Nanobody variants against a bacterial thioredoxin domain-containing protein

Target sequence: MNAPYETAQPSRAELDALRGPTLVEFGTNWCGICKAAQPLIGEALAEAPTLRHLKVEDGSGRPLGRSFGVKLWPTLIFLRDGREIARLVRPDSAAAIRDQLAQLGGGAA

Starting nanobody, numbered sequentially along the chain: QLQLVESGGGLVQAGGSMRLSCAASRNISDYSMGWHRQAPGKQRELVAKIVFSSPYYADSVKGRFTISRDNTKNTVYLQMNSLKVEDTAVYYCAARSFSTTRDYWGQGTQVTVSS

Predicted structure:
């Protein structure tokens, strides 16, 4: 299915400096809701094959998730030029994710 | 197409140090970079990876190996200290694109640690 959530993670400053669209997905590899969301995320991202997609393991003491105030898994943070423009907490449809992806890329049209 | 070329391998005595380099054919800023190794008769295993500036290490090498990257030179390094005979392997540089999830591998460089 998808790559695992990574223990290695960028700093917040590194994410803030990114250009263009980025999806940052916080979760854990053993979270049932995270696992259930993977097909939905995969379906939505099939329409955005060049999108930068970072899967970051979150938990107690993990600084990146804390800096975004992540409380529930999975949480999808949509960044444009390092700025959060939207987030989805525990998305339950590919359509909801697609709508946010359209907003993330729609400013160019 | 991203090409990766490892260098710096060779023969070293146990307890010694060695630095591996991995030269990439283009900018690596949007890649997760890593080192894997394969000893004779064993499966290839992850040694270290780095996401931007944040490293991760296999338990067997923590405290002895250090991964780093220089994006201005499109190069990733593996500093190996306190080498053991068990570290003898072919070491492979690997890259994974954040956007396409494609994996790229180098040809490998031999590291031989003698007792």
């Amino acid at each position: 299915m998808n790559a695992p959530y990574e223990t290695a993670q960028p700093s917040r400053a590194e994410l803030d400096a990114l250009r263009g669209p980025t999806l940052v997905e916080f979760g854990t590899n053993w979270c049932g809701i995270c696992k259930a969301a993977q097909p939905l995320i995969g379906e939505a991202l099939a329409e955005a094959p060049t999108l930068r997609h970072l899967k970051v393991e979150d938990g107690s003491g993990r600084p990146l998730g804390r800096s975004f105030g992540v409380k529930l898994w999975p949480t999808l943070i949509f960044l444009r030029d390092g700025r959060e423009i939207a987030r989805l907490v525990r998305p339950d449809s590919a359509a909801a994710i697609r709508d946010q992806l359209a907003q993330l890329g729609g400013g160019a049209a | 197409q991203l090409q990766l070329v490892e260098s710096g391998g060779g023969l070293v005595q146990a307890g010694g140090s060695m630095r591996l380099s991995c030269a990439a054919s283009r900018n690596i800023s949007d890649y997760s970079m890593g080192w894997h190794r394969q000893a004779p008769g064993k499966q290839r295993e992850l040694v270290a990876k780095i996401v931007f500036s944040s490293p991760y290490y296999a338990d067997s090498v923590k405290g002895r190996f250090t991964i780093s990257r220089d994006n201005t030179k499109n190069t990733v390094y593996l500093q190996m200290n306190s080498l053991k005979v068990e570290d003898t392997a072919v070491y492979y540089c690997a890259a994974r694109s954040f956007s396409t999830t494609r994996d790229y591998w180098g040809q490998g460089t031999q590291v031989t640690v003698s007792s």

All structures and binding outcomes here are computer predictions, not measurements.

1. Is changing the binder's Phe98 to Thr good or bad for predicted binding? Result: Bad. In the starting design, Phe98 of CDR3 lies against the target's Arg52 and Leu54, and its backbone hydrogen-bonds to that of target His53. The mutant cannot be placed reliably on the target, perhaps because a small, polar threonine cannot cover the surface the ring does. The starting sequence remains the working design.

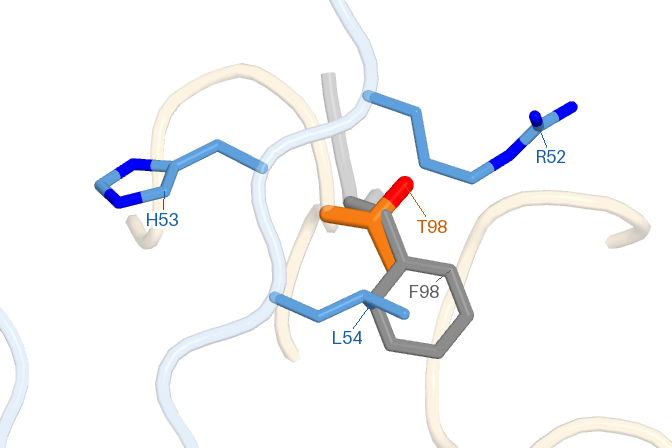
Phe98 to Thr, with the old side chain in gray, the new one in orange, and target Arg52, His53 and Leu54 in blue. Each close-up shows one of several predicted models, with close polar atoms joined by dashes; a bond that most other predictions lack is treated as absent in the text.

2. Does Ser54 to Tyr give better predicted affinity than the working design has? Result: No, far poorer. Ser54, in CDR2, touches target Gln9 and hydrogen-bonds to its backbone. With tyrosine, no dependable binding mode emerges. A likely reason is that a position so near the target's backbone has room for a short hydroxyl side chain but not a ring. Ser54 stays.

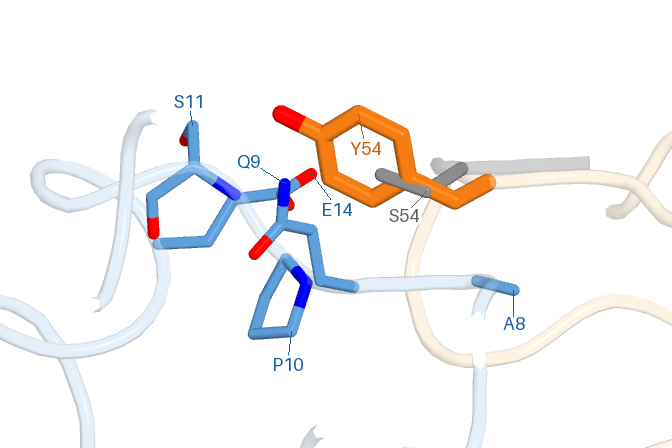
Ser54 to Tyr, beside target Ala8, Gln9, Pro10 and Glu14.

3. Should the Val51 to Phe mutant be considered a downgrade in modelled binding? Result: No, an upgrade. Valine at this CDR2 position reaches only target Ala8. Phenylalanine keeps that contact and extends to Glu6, Gln9, Pro10, Leu54 and Val56, apparently filling space between the target's N-terminal loop and a hydrophobic stretch of strand. This mutant becomes the working design.

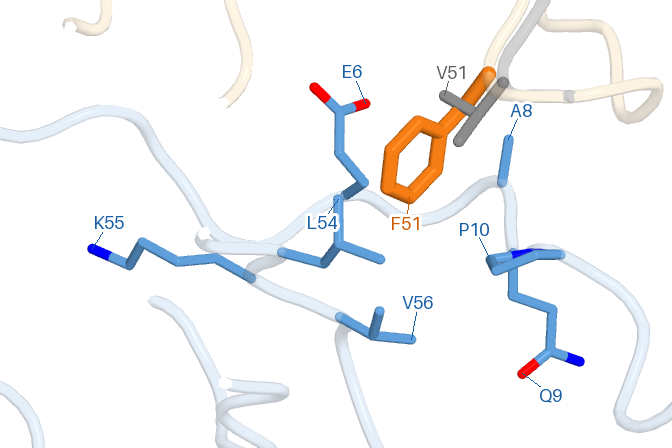
Val51 to Phe, among target Glu6, Ala8, Gln9, Pro10, Leu54 and Val56.

4. Would Asp30 to Ser together with Phe52 to Ile be expected to disrupt binding? Result: Yes, severely. Asp30 in CDR1 forms a salt bridge with target Arg52, while Phe52 in CDR2 rests on target Pro10, Glu14, Leu18 and Leu54. The double mutant has no trustworthy position on the target and is set aside. Losing the charge, the ring or both could be responsible.

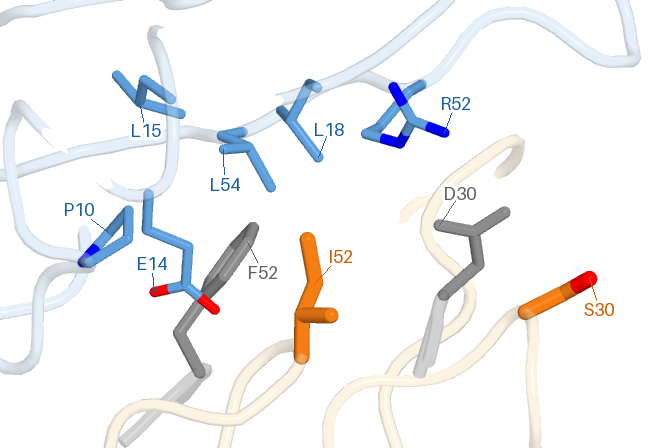
Asp30 to Ser and Phe52 to Ile, with target Pro10, Glu14, Leu18, Arg52 and Leu54.

5. Does Phe51 to Trp weaken the predicted interaction? Result: Yes, it does. Tryptophan touches the same target residues as phenylalanine, but the binder's Ser54 loses a contact with target Ala8. The larger ring may nudge CDR2 out of place without reaching anything new. Phe51 is kept.

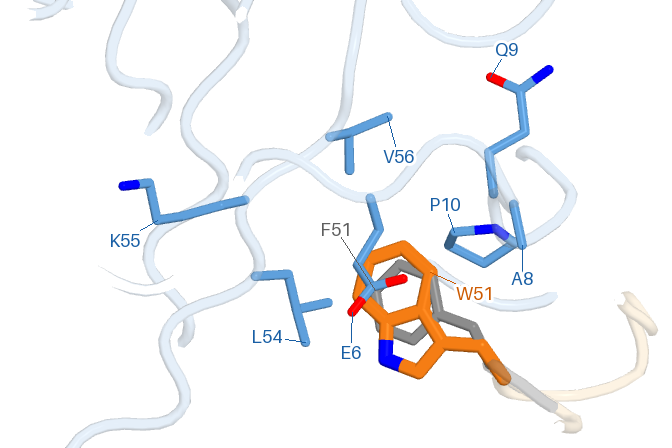
Phe51 to Trp, among target Glu6, Ala8, Gln9, Pro10, Leu54 and Val56.

6. How does Asp30 to Gln look for binding? Result: Poor; computed binding deteriorates. The salt bridge to target Arg52 becomes a hydrogen bond, and the binder's Phe51 loses touch with target Val56. A neutral amide is probably a poorer partner for arginine than a negatively charged carboxylate. Asp30 stays.

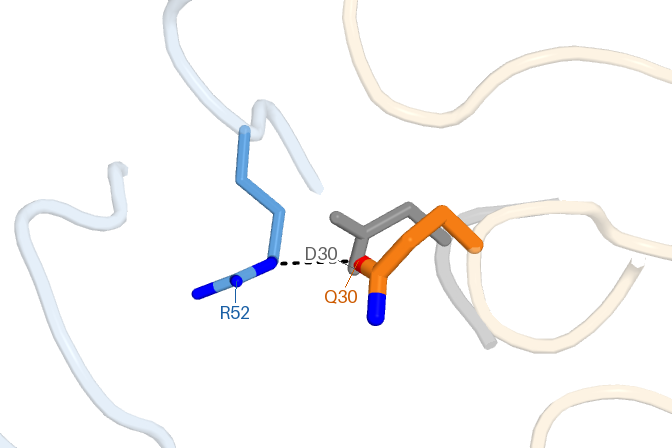
Asp30 to Gln, beside target Arg52.

7. Is Ser53 to Tyr good or bad for predicted binding? Result: Neither. Ser53 in CDR2 hydrogen-bonds to target Glu14, whereas tyrosine leans against that residue and bonds to it through the backbone. The binder's Phe52 and Ser54 also gain backbone hydrogen bonds to Glu14, and its Lys49 meets target Ala8. However, the salt bridge to target Arg52 breaks, and the binder's Phe51 leaves target Glu6 and Leu54. Gains and losses seem to cancel, and the working design is unchanged.

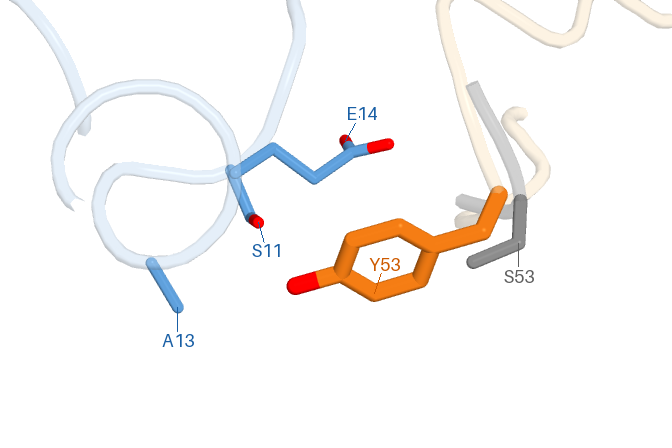
Ser53 to Tyr near target Ser11, Ala13 and Glu14, with the old binder laid onto the new pose.

8. Does Ser32 to Tyr give better predicted affinity than the working design has? Result: Yes, better. Serine at this CDR1 position only grazes target Glu6, while tyrosine settles against it. The longer side chain plausibly closes a gap and buries more surface. Tyr32 joins Phe51 in the working design.

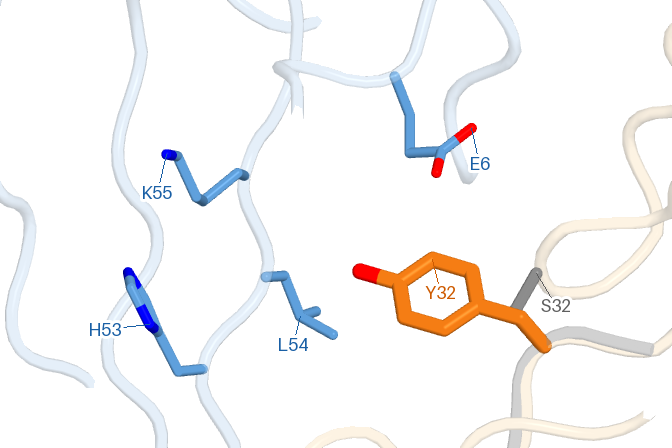
Ser32 to Tyr, with target Glu6, His53, Leu54 and Lys55.

9. Is the Phe98 to Leu mutant a downgrade in modelled binding? Result: Yes, a large one. Leucine preserves the contacts with target Arg52 and Leu54 and the backbone bond to His53, though the binder's Phe51 loses target Glu6 and Val56. The local contacts do not explain so large a drop. Since threonine also fares worse here, the flat ring may help seat the binder as a whole. Phe98 stays.

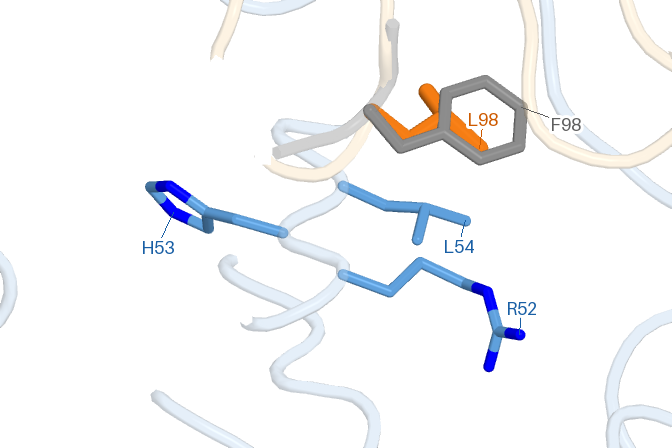
Phe98 to Leu, beside target Arg52, His53 and Leu54.

10. Would Ser54 to Tyr be expected to disrupt binding now that the binder carries Phe51 and Tyr32? Result: Yes, severely. Serine still hydrogen-bonds to the backbone of target Gln9 in the working design, and the mutant again lacks a reliable placement. Better packing elsewhere does not appear to make room for a ring here, so Ser54 is retained.

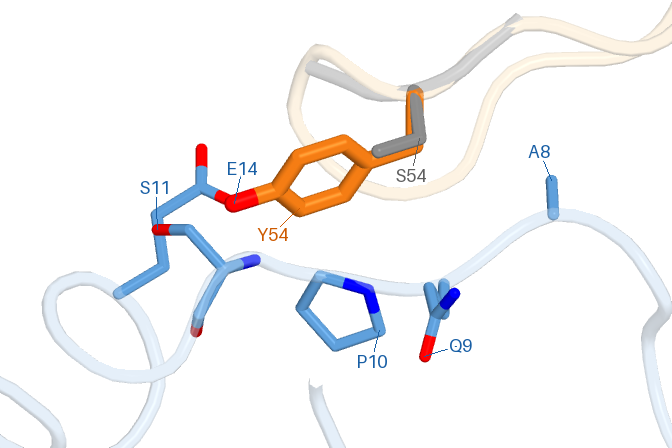
Ser54 to Tyr, laid onto the earlier design's pose near target Ala8, Gln9, Pro10 and Glu14.

11. Does Tyr32 to His, combined with Tyr56 to Glu, weaken the predicted interaction? Result: No, it tightens. Histidine lies against target Glu6 as tyrosine does. In CDR2, Tyr56 has no lasting contact with the target, and its replacement only brushes target Thr7 and Ala8. These small differences do not account for the gain, and neither mutation can be credited alone. Both enter the working design.

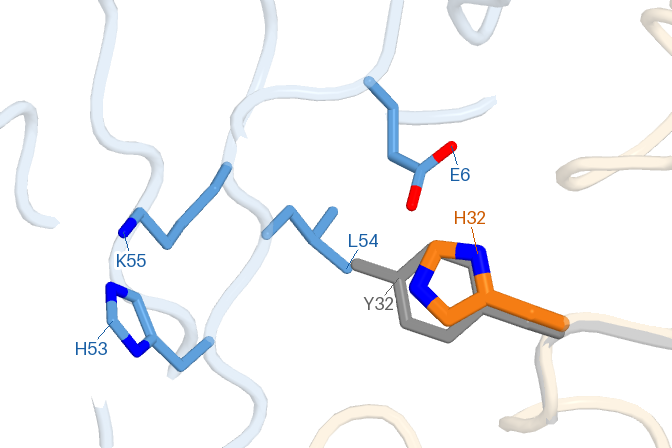
Tyr32 to His, with target Glu6, His53, Leu54 and Lys55.

12. How does Thr101 to Met look for binding? Result: Unremarkable, with computed binding about the same. Threonine at this CDR3 position touches target Met1, and methionine touches target Ala3 and His53 instead. This looks like an even exchange of one small patch for another. Thr101 stays.

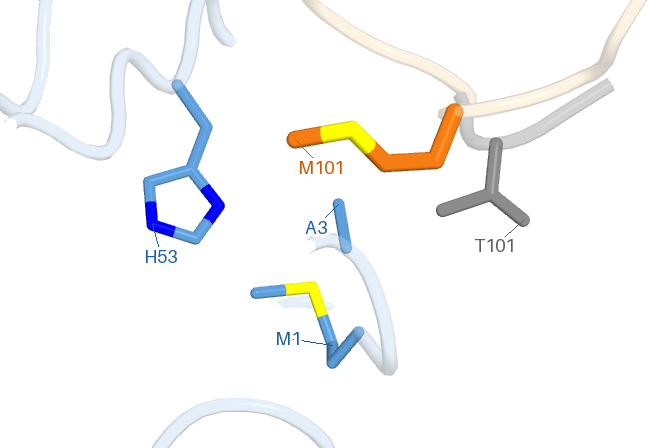
Thr101 to Met, near target Met1, Ala3 and His53.

13. Is Thr101 to Tyr good or bad for predicted binding? Result: Good. Tyrosine keeps threonine's contact with target Met1, adds Ala3 and His53, and hydrogen-bonds to the target backbone at His53 and Lys55. Its advantage over methionine probably comes from a ring broad enough to span both patches, tipped with a hydroxyl that can engage the strand's backbone. Tyr101 is carried forward.

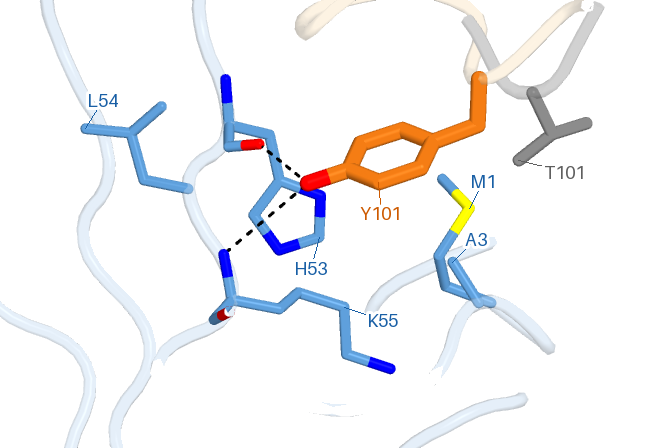
Thr101 to Tyr, with target Met1, Ala3, His53 and Lys55.

14. Do Phe98 to Tyr and Tyr101 to Gly together give better predicted affinity than the working design has? Result: No, far poorer. Tyr98 keeps phenylalanine's contacts with target Arg52, His53 and Leu54, but Gly101 loses all of tyrosine's packing and hydrogen bonds. That points toward position 101, although a cost from the new hydroxyl at 98 cannot be excluded. Neither mutation is kept.

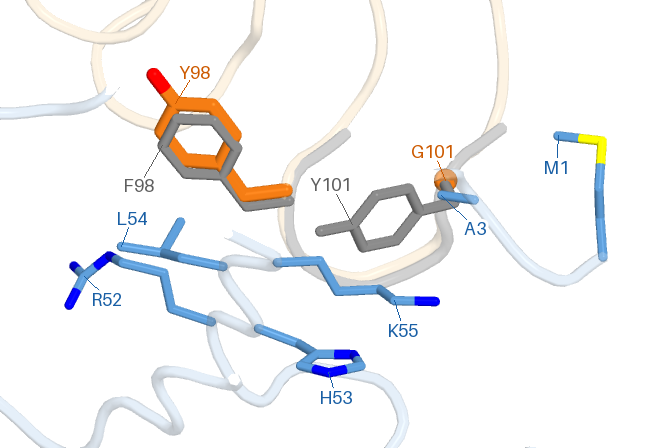
Phe98 to Tyr and Tyr101 to Gly, with target Met1, Ala3 and Arg52 through Lys55.

15. Should the Phe51 to Ala mutant count as a downgrade in modelled binding? Result: Yes, a steep one. Alanine reaches target Ala8 and Gln9 but gives up Glu6, Pro10, Leu54 and Val56. The binder's Lys49 now touches target Ala8, and its Glu56 touches and hydrogen-bonds to target Thr7, yet these additions seem unable to replace the ring's hydrophobic packing. Phe51 stays.

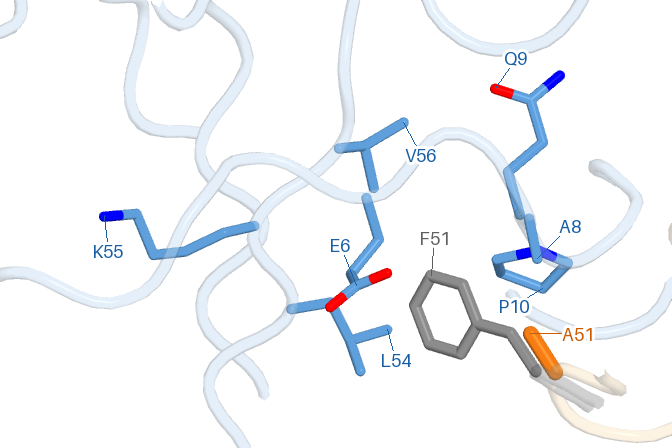
Phe51 to Ala, among target Glu6, Ala8, Gln9, Pro10, Leu54 and Val56.

16. Would Phe52 to Lys be expected to disrupt binding? Result: Yes, severely. Phe52 covers target Pro10, Glu14, Leu18 and Leu54, and with lysine no convincing complex emerges. Lysine could in principle pair with Glu14, but the rest of the patch is nonpolar and probably ill suited to a charge. The working design keeps Phe52.

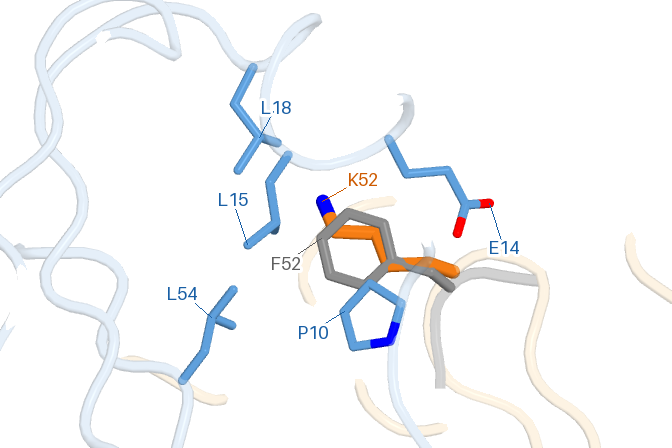
Phe52 to Lys, laid onto the earlier design's pose near target Pro10, Glu14, Leu18 and Leu54.

The best design overall is mutant 13, which differs from the start by Ser32 to His, Val51 to Phe, Tyr56 to Glu and Thr101 to Tyr. It is predicted to bind far better than the starting design, and its interface is modelled with confidence.

Its sequence: QLQLVESGGGLVQAGGSMRLSCAASRNISDYHMGWHRQAPGKQRELVAKIFFSSPEYADSVKGRFTISRDNTKNTVYLQMNSLKVEDTAVYYCAARSFSTYRDYWGQGTQVTVSS

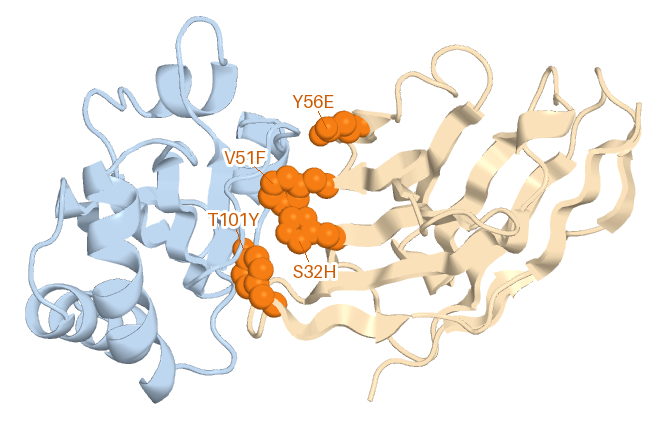
The whole final complex, with the target in pale blue, the binder in pale orange and the side chains that differ from the start as orange spheres.

Against this target, the predictions favor aromatic side chains covering the N-terminal loop, the nearby helix and the strand from His53 to Val56. Phenylalanine does best among the residues tried at binder positions 51, 52 and 98, and tyrosine at 101 combines packing with hydrogen bonds to the target backbone. Position 32 favors a ring against target Glu6, either tyrosine or histidine, the latter tried only alongside binder Glu56.

Polar contacts surround these rings. The binder's Asp30 pairs with target Arg52, and its small Ser54 bonds to the backbone of target Gln9. Binder position 53, facing target Glu14, accepts serine or tyrosine. The binder's Lys49 pairs with target Glu6 and its Ser99 touches target Thr50, though no mutant tests either.

The predictions argue against shrinking or enlarging Phe51, putting lysine at 52, placing a bulky ring at 54, removing the charge at 30 or giving up the ring at 98, and probably against stripping the side chain from 101.